# Side-chain edits in a minibinder against a heme-binding protein

Target, a heme-binding protein: MYPKILTLIVVSILLTNSRSVMSQNQPNFPDYGNPIRLEVAKKIILKAEAEAKKNGWKMVISIVDSGGNLVYLERIDGTQFGSIDISQGKAKCAVNFRRPTKAMEDSVVAGGMGLRLIGLPGVYPLEGGELILLDGKIIGAIGVSGGTSAQDGQVARAGLEGLKD

Starting design, an 85-residue helical minibinder: MDEFERLVDEAEEAVKNGSGLSESEIRSLMTKIVAYLKRSARELAANGFSDPEKVERLKRDYKRVLDEFKGNPDVADLFFALLNQ

The predicted pose of the binder on its target:
């Protein structure tokens, strides 16, 4: 075979492999599904509220649909008003970036390229936003604020048990 | 002496003197801290995170502010509200 043809084949393989490797590094996030219905959102809120009250925590709990639109918000009496917007921000962020807000928190804390998340509009890199998945698709998210981020996350995850009802 | 260290030193001095900051003073200080962090993150993003010392500096600065919030959910809510303005 001619040397120029072999060189061209090797360069093409290297370029193809580079593109394949870069493409395969993208995470496989869940696809968007239909928007959560109100009745399902209420079941989730009741479970989240029960977990917060069991622990004596004062929180705001928000549910958004797969488009990031508010479906239901509950402020437990005595929760600081500042948690109202943050709860919704965490829920919208989880839907918009198709991952728990804890994953974004971890990215910033790790440093490097994750630091670009600091101060981006609509990014809340703080635990407390969780995806609501039905048949592997995003139907919405729950957002919780008012406690520590770990407490917020615990309440959010407890709320997801309401999907099973 | 850089801007972030001055802002943090100002916050520590207020605590050391035993006087609580007013709500207005806390908001003003947090606004300056947030502006510094946002500016630093945007400058690094614009340069492709090519300066390892500045990358490590922003990581430390952000963590220092985050650690200050751990004992006060009110301050954390304000911080993330300001970050998103």
């Amino acid at each position: 075979m001619y040397p120029k043809i072999l060189t061209l084949i090797v360069v093409s393989i290297l370029l193809t492999n580079s593109r394949s490797v870069m493409s395969q590094n993208q995470p496989n996030f869940p696809d968007y599904g239909n928007p959560i219905r109100l009745e399902v959102a209420k079941k989730i809120i009741l479970k989240a509220e029960a977990e917060a009250k069991k622990n004596g925590w004062k929180m705001v709990i928000s549910i958004v649909d797969s488009g990031g639109n508010l479906v239901y918000l509950e402020r437990i009496d005595g929760t600081q008003f500042g948690s109202i917007d943050i709860s919704q921000g965490k829920a919208k962020c989880a839907v918009n970036f198709r991952r728990p807000t804890k994953a974004m928190e971890d990215s910033v804390v790790a440093g490097g390229m994750g630091l670009r998340l600091i101060g981006l509009p609509g990014v809340y890199p703080l635990e407390g936003g969780e995806l609501i998945l039905l048949d592997g698709k995003i139907i919405g998210a729950i957002g919780v604020s008012g406690g520590t981020s770990a407490q917020d996350g615990q309440v959010a995850r407890a709320g997801l048990e309401g999907l099973k009802d | 002496m850089d801007e972030f260290e001055r802002l943090v030193d100002e916050a520590e001095e207020a605590v050391k003197n035993g006087s609580g900051l007013s709500e207005s003073e806390i908001r003003s200080l947090m606004t300056k801290i947030v502006a510094y962090l946002k500016r630093s993150a945007r400058e690094l993003a614009a340069n492709g995170f090519s300066d390892p010392e500045k990358v490590e500096r922003l990581k430390r600065d952000y963590k220092r502010v985050l650690d200050e919030f751990k004992g006060n959910p009110d301050v954390a809510d304000l911080f993330f509200a300001l970050l998103n303005q």

The site combined a largely nonpolar stretch of the target, from Val108 to Leu126, with a more polar patch around Gln80, Ser83 and Ser145. Helices 2 and 3 of the binder, and the loop between them, gathered around the target's Leu115 and Ile118. Helix 4 ran from the polar patch to the target loop spanning Gly122 to Leu126.

All structures and binding effects described here were computed, and none was measured. Each mutant was made from the best design so far, called the working design, and compared with it.

## G71D

The binder's Gly71 sat in the loop before helix 4 and had no lasting contact with the target. Replacing it with aspartate was predicted to improve binding, and the edit was kept. Asp71 made no stable contact either, so the contacts did not explain the gain. A less flexible loop was one possible cause.

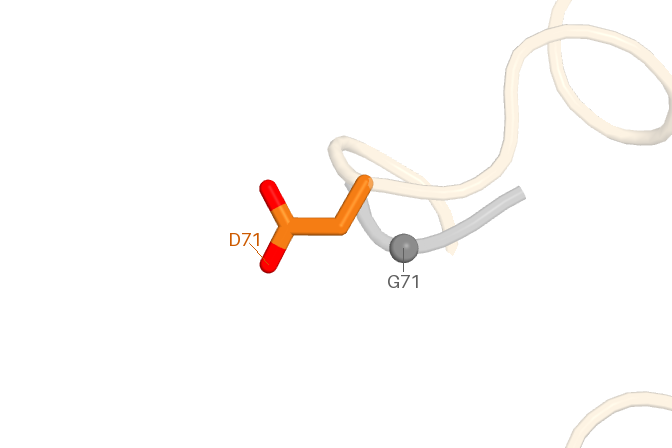
G71D, with the old side chain in gray and the new in orange; target residues, blue in these close-ups, are too distant to appear here. Throughout, dashed lines are the polar contacts of just the one model drawn; the discussion ignores those that don't recur across predictions.

## A76R

Ala76, on binder helix 4, made no consistent contact with the target. The arginine mutant ranked higher and became the working design.

Arg76 formed a salt bridge with the target's Asp152, hydrogen-bonded to Ser145, Ser149 and the Gly147 backbone, and lay against Thr148. Its reach into this polar patch probably outweighed both the nearby positive charge of the target's Lys90 and the loss of binder Asp77's contacts with Gly82 and the Ser83 backbone.

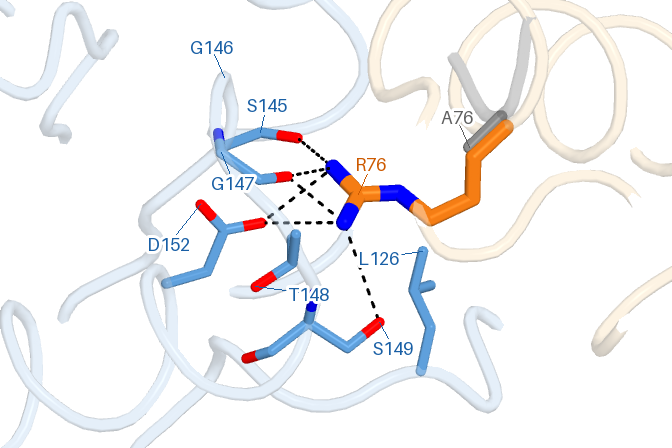
A76R with target residues Ser145, Gly147, Thr148, Ser149 and Asp152.

## V55A/F80S/A81L

The binder's Phe80, on helix 4, rested on the target's Pro125 and Leu126. Val55 on helix 3 grazed Gly112 and Leu115, while Ala81 on helix 4 brushed Ile86. Predicted binding was sharply reduced, and the edits were dropped.

Ser80 met Ile86 in place of Pro125 and Leu126, Ala55 and Leu81 stayed marginal, and binder Lys59 lost a hydrogen bond to the Ala110 backbone. Removing the aromatic ring from a nonpolar surface was the likeliest cause, although this mutant did not isolate it.

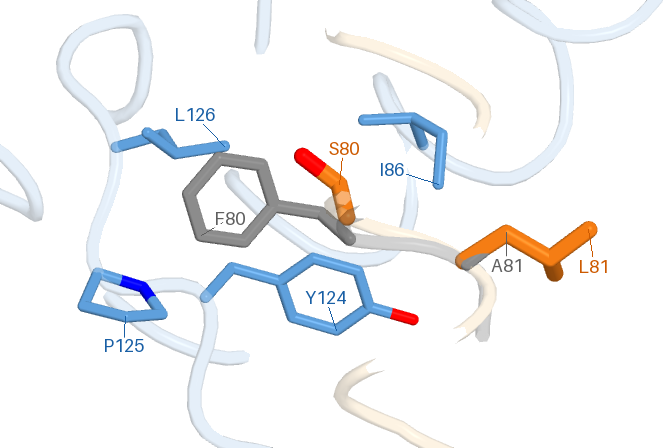
F80S and A81L with target residues Ile86, Tyr124, Pro125 and Leu126.

## A14L

Ala14 lay on binder helix 1, with no regular target contact. Leucine left predicted binding essentially unchanged and was not adopted. It did not engage the target either, consistent with a position outside the interface.

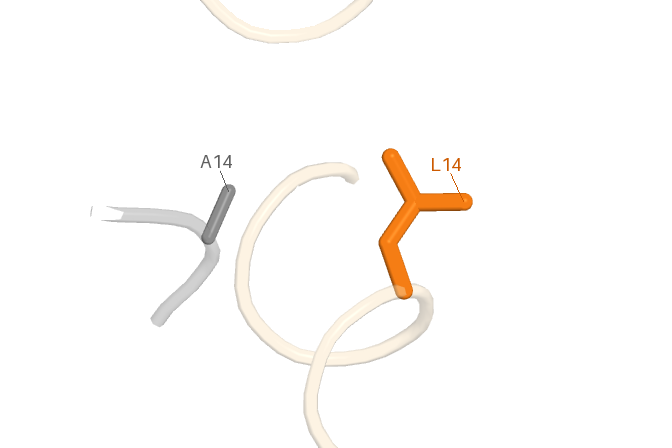
A14L, with the old binder laid onto the new pose and no target residue near enough to draw.

## L58F/K70R/D71Q

On binder helix 3, Leu58 sat against the target's Leu115 and Ile118, while loop residues Lys70 and Asp71 only skimmed Thr148. This mutant was a far poorer predicted binder and was discarded.

It could not be placed reliably on the target, so no new contacts could be read. Phenylalanine may have fitted badly in the space leucine filled, but the mutant also removed the favorable Asp71.

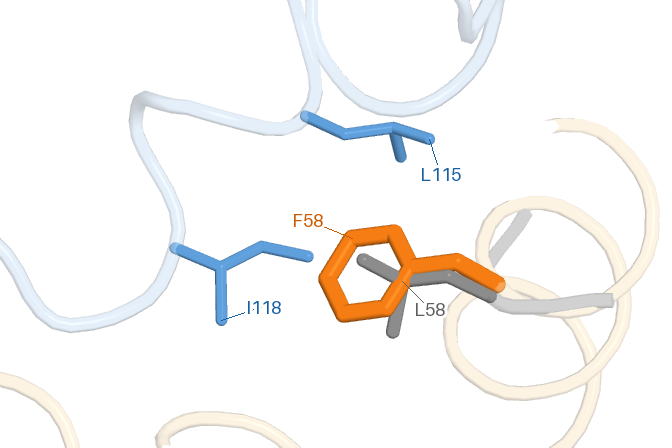
L58F, laid onto the earlier design's pose, with target residues Leu115 and Ile118.

## R42G/K59Q/F80D

The binder's Arg42, on helix 2, hydrogen-bonded to the backbone of the target's Arg116 and Ile118. Lys59, on helix 3, bonded to the Ala110 backbone and lay along Ala110, Gly111 and Leu115, while Phe80 covered Pro125 and Leu126. Together the edits were computed to be strongly unfavorable, and none was kept.

The modelled complex was too uncertain to interpret. Glycine removed a hydrogen-bonding side chain and could have weakened helix 2, and aspartate put a charge where a nonpolar ring had been. The separate effects, including that of Gln59, remained unknown.

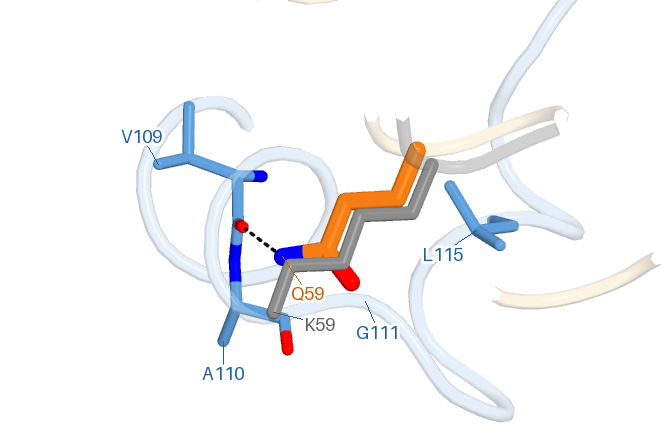
K59Q with target residues Val109, Ala110, Gly111 and Leu115.

## Y62G

Tyr62, on binder helix 3, bridged the target's Val108 and Ile118. Glycine was predicted to impair binding severely, so tyrosine stayed.

No dependable binding arrangement emerged. As a lone edit, this tied the loss to position 62, probably through missing hydrophobic contact, a destabilized helix, or both.

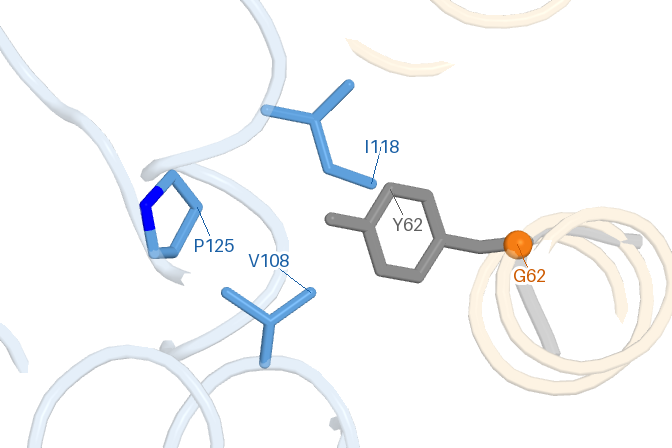
Y62G, laid onto the earlier design's pose, with target residues Val108, Ile118 and Pro125.

## L37M

The binder's Leu37, on helix 2, only just reached the target's Ile118. The methionine mutant ranked about level with the working design, which was retained.

Met37 made the same faint contact, and binder Phe49 lost its contact with Leu115. This peripheral position apparently tolerated another nonpolar side chain of similar size.

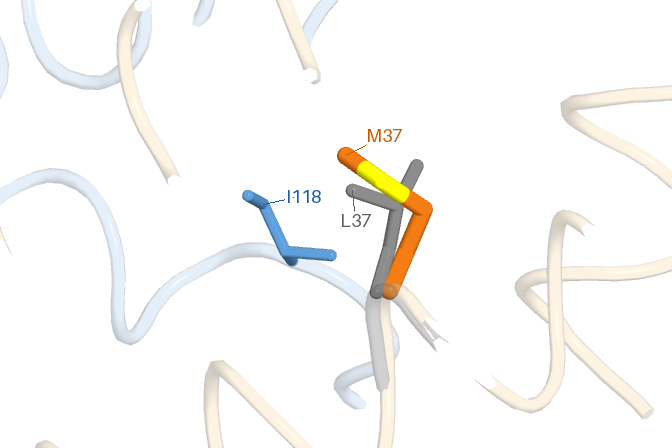
L37M beside the target's Ile118.

## L37A/A41L/P73E

On binder helix 2, Leu37 grazed the target's Ile118 and Ala41 sat directly against it. Pro73, at the start of helix 4, lay on Gly146 and Gly147 and made a backbone hydrogen bond to Gln80. The mutant ranked much lower and was set aside.

Its position on the target was unresolved. Leucine may have crowded Ile118 where alanine had fitted, or glutamate may have disturbed the start of helix 4, but no single edit could be blamed.

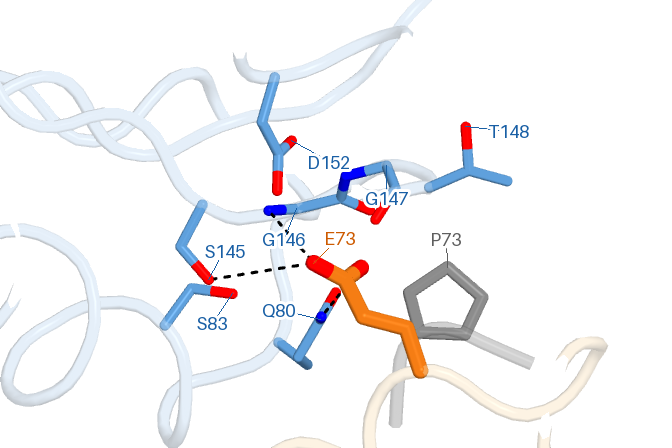
P73E with target residues Gln80, Ser145, Gly146, Gly147 and Asp152.

## L58V/F80K/L83E

The binder's Leu58 contacted the target's Leu115 and Ile118, and Phe80 contacted Pro125 and Leu126. Leu83, on helix 4, lightly met Ile118 and Gly119. Predicted binding fell steeply, leaving the working design as it was.

The prediction gave no trustworthy complex. Shortening one hydrophobic side chain and replacing two others with charged ones plausibly left too little to cover the target's nonpolar surface.

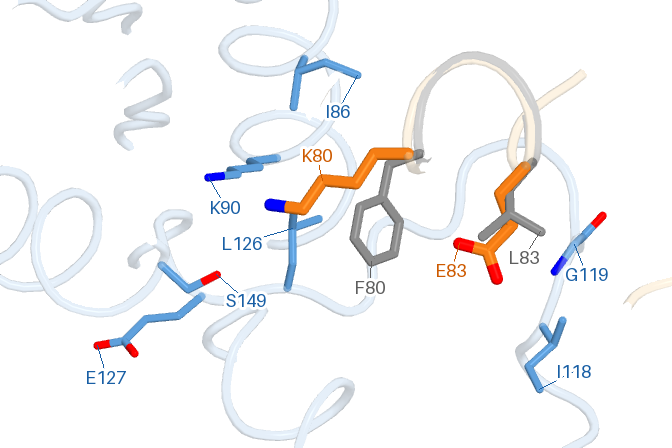
L83E and F80K, laid onto the earlier design's pose, with target residues including Ile86, Lys90, Ile118, Gly119 and Leu126.

## D77Y

Asp77, on binder helix 4, hydrogen-bonded to the target's Gln80, Ser83 and Ser145 and touched Ile86. Tyrosine was computed to be highly unfavorable and was rejected.

Tyr77 lay against Gly82 and Ile86 but made none of those hydrogen bonds. The binder's Asp74 also lost its bond to Gln80, and Pro73 came away from Gly146 and Gly147. A compact hydrogen-bond acceptor seemed to suit this polar patch better than a bulky ring.

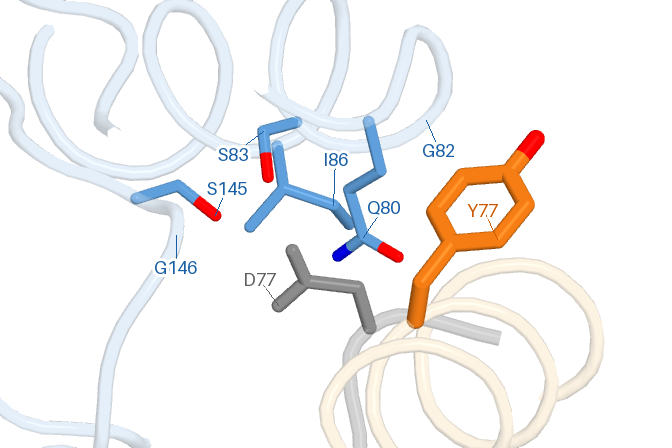
D77Y with target residues Gln80, Gly82, Ser83, Ile86 and Ser145.

## K38R/L66F/F80V

The binder's Lys38, on helix 2, rested on the target's Gly119. Leu66, on helix 3, brushed Val109, and Phe80 lay over Pro125 and Leu126. The combination was a poorer predicted binder and was not carried forward.

Arg38 still met Gly119, and Phe66 reached Glu105, Val109 and Leu126. Val80 touched Ile86, Tyr124 and Leu126, leaving Pro125 to binder Leu83. Elsewhere, binder Asp71 gained contact with Thr148, Asp74 lost its packing against Gln80, and Arg76 lost its bond to Ser149.

The decline was milder than in mutants carrying serine, aspartate or lysine at position 80. That suggested valine preserved some useful hydrophobic contact, though the accompanying edits differed each time.

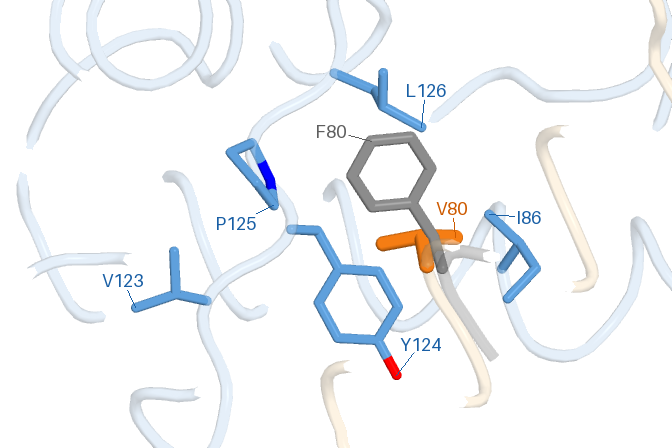
F80V with target residues Ile86, Tyr124, Pro125 and Leu126.

## L58I

This edit replaced the binder's Leu58, which touched the target's Leu115 and Ile118, with its isomer. Isoleucine was predicted to impair binding greatly, so leucine was retained.

Ile58 kept the contact with Ile118 but lost Leu115. With size and hydrophobicity nearly unchanged, the likely cause was shape, since isoleucine branches closer to the backbone. A need for leucine's shape also fitted the large losses in the mutants containing Phe58 or Val58.

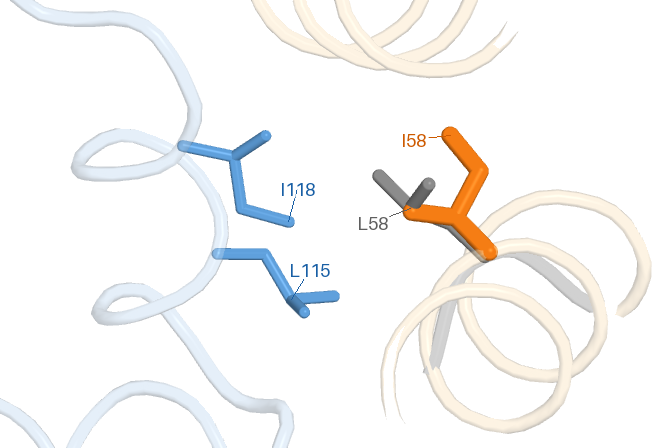
L58I with target residues Leu115 and Ile118.

## A45E/K59H/N84Q

Ala45, on binder helix 2, had no persistent target contact. Lys59 bonded to the target's Ala110 backbone and lay along Ala110, Gly111 and Leu115. Asn84, near the end of helix 4, bonded to the backbone of Gly122 and Val123 and touched Tyr124. Predicted binding was improved, and this mutant became the working design.

Glu45 formed a salt bridge with the target's Arg116. His59 bonded to the Val109 backbone and rested on Val109, Gly111 and Leu115. The longer Gln84 bonded to the backbone of Gly89 and Gly122, nestled against those residues, Val123 and Tyr124, and added a main-chain hydrogen bond with Gly122.

The binder's Lys38 also shifted from Gly119 to Ile118, bonding to its backbone, while Arg42 gained a bond to the Gly119 backbone and Pro73 left Gly146 and Gly147. Charge pairing and a closer fit to exposed backbone could both have helped, but the gain belonged to the edits as a set.

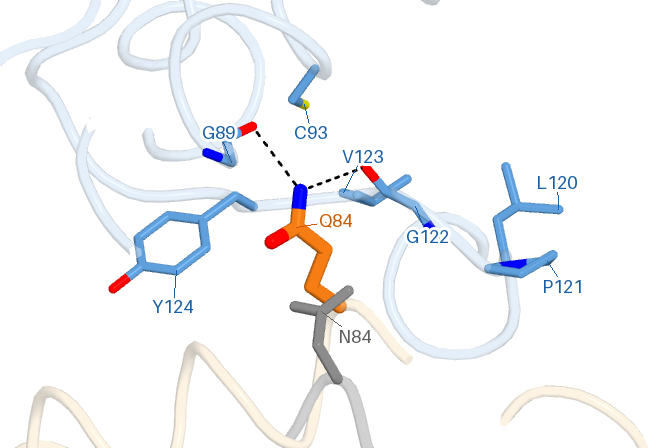
N84Q with target residues Gly89, Gly122, Val123 and Tyr124.

## L37F/K38R/E45D

On binder helix 2, Leu37 skimmed the target's Ile118, Lys38 lay against Ile118 and bonded to its backbone, and Glu45 paired with Arg116. The mutant ranked lower, and its edits were dropped.

Phe37 remained marginal, and Asp45 kept the salt bridge while also lying against Arg116. Arg38 lost the backbone hydrogen bond and only grazed Ile118 and Gly119. That was the most visible explanation, although K38R was never tried alone.

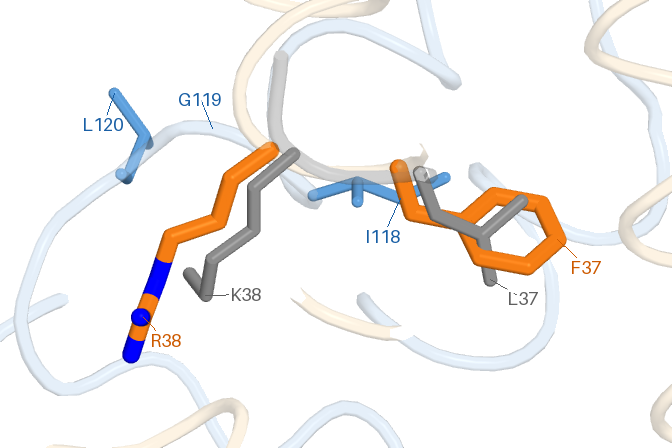
K38R and L37F with target residues Ile118, Gly119 and Leu120.

## A45E/K59H/G71D/A76R/N84Q

The best design overall carried these five edits. It was a far better predicted binder than the starting design, and its interface was modelled with confidence.

Final design: MDEFERLVDEAEEAVKNGSGLSESEIRSLMTKIVAYLKRSARELEANGFSDPEKVERLHRDYKRVLDEFKDNPDVRDLFFALLQQ

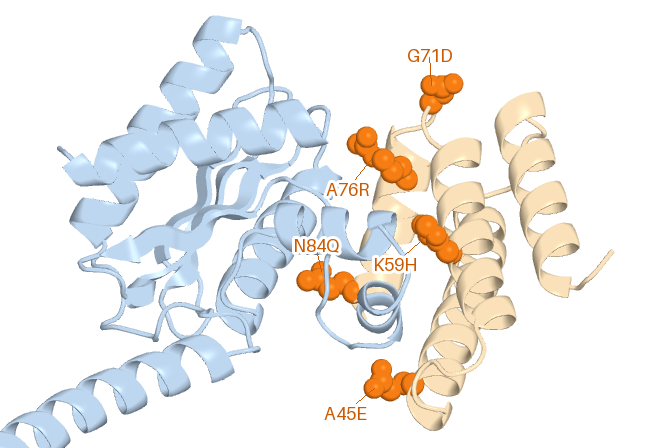
The final complex, with the target in pale blue, the binder in pale orange and side chains that differ from the start as orange spheres.

## What the target wanted from a binder

The predictions favored well-fitted nonpolar side chains around the target's Leu115 and Ile118. The clearest cases were the binder's Leu58, where even isoleucine was costly, and the large ring of Tyr62. Ala41 and Phe49 completed this surface. A second hydrophobic patch put the binder's Phe80 over Tyr124, Pro125 and Leu126, with Leu83 alongside, and every mutant replacing Phe80 ranked lower, always with other edits present.

Around these patches, the predictions favored an acidic binder residue at 45 facing the target's Arg116, and hydrogen bonds from Lys38, Arg42, His59 and Gln84 to exposed target backbone. Single edits also supported Asp71, Arg76 and Asp77 in the binder. Their roles were less certain, because Asp71's gain was unexplained and the polar contacts seen earlier for Arg76 and Asp77 were not evident in the final model.

The changes to avoid, on these predictions, were reshaping Leu58, stripping the side chain from Tyr62, putting a bulky ring at 77 and, less conclusively, making position 80 small or charged. Nonpolar swaps away from the main contacts, as in A14L and L37M, offered no predicted gain.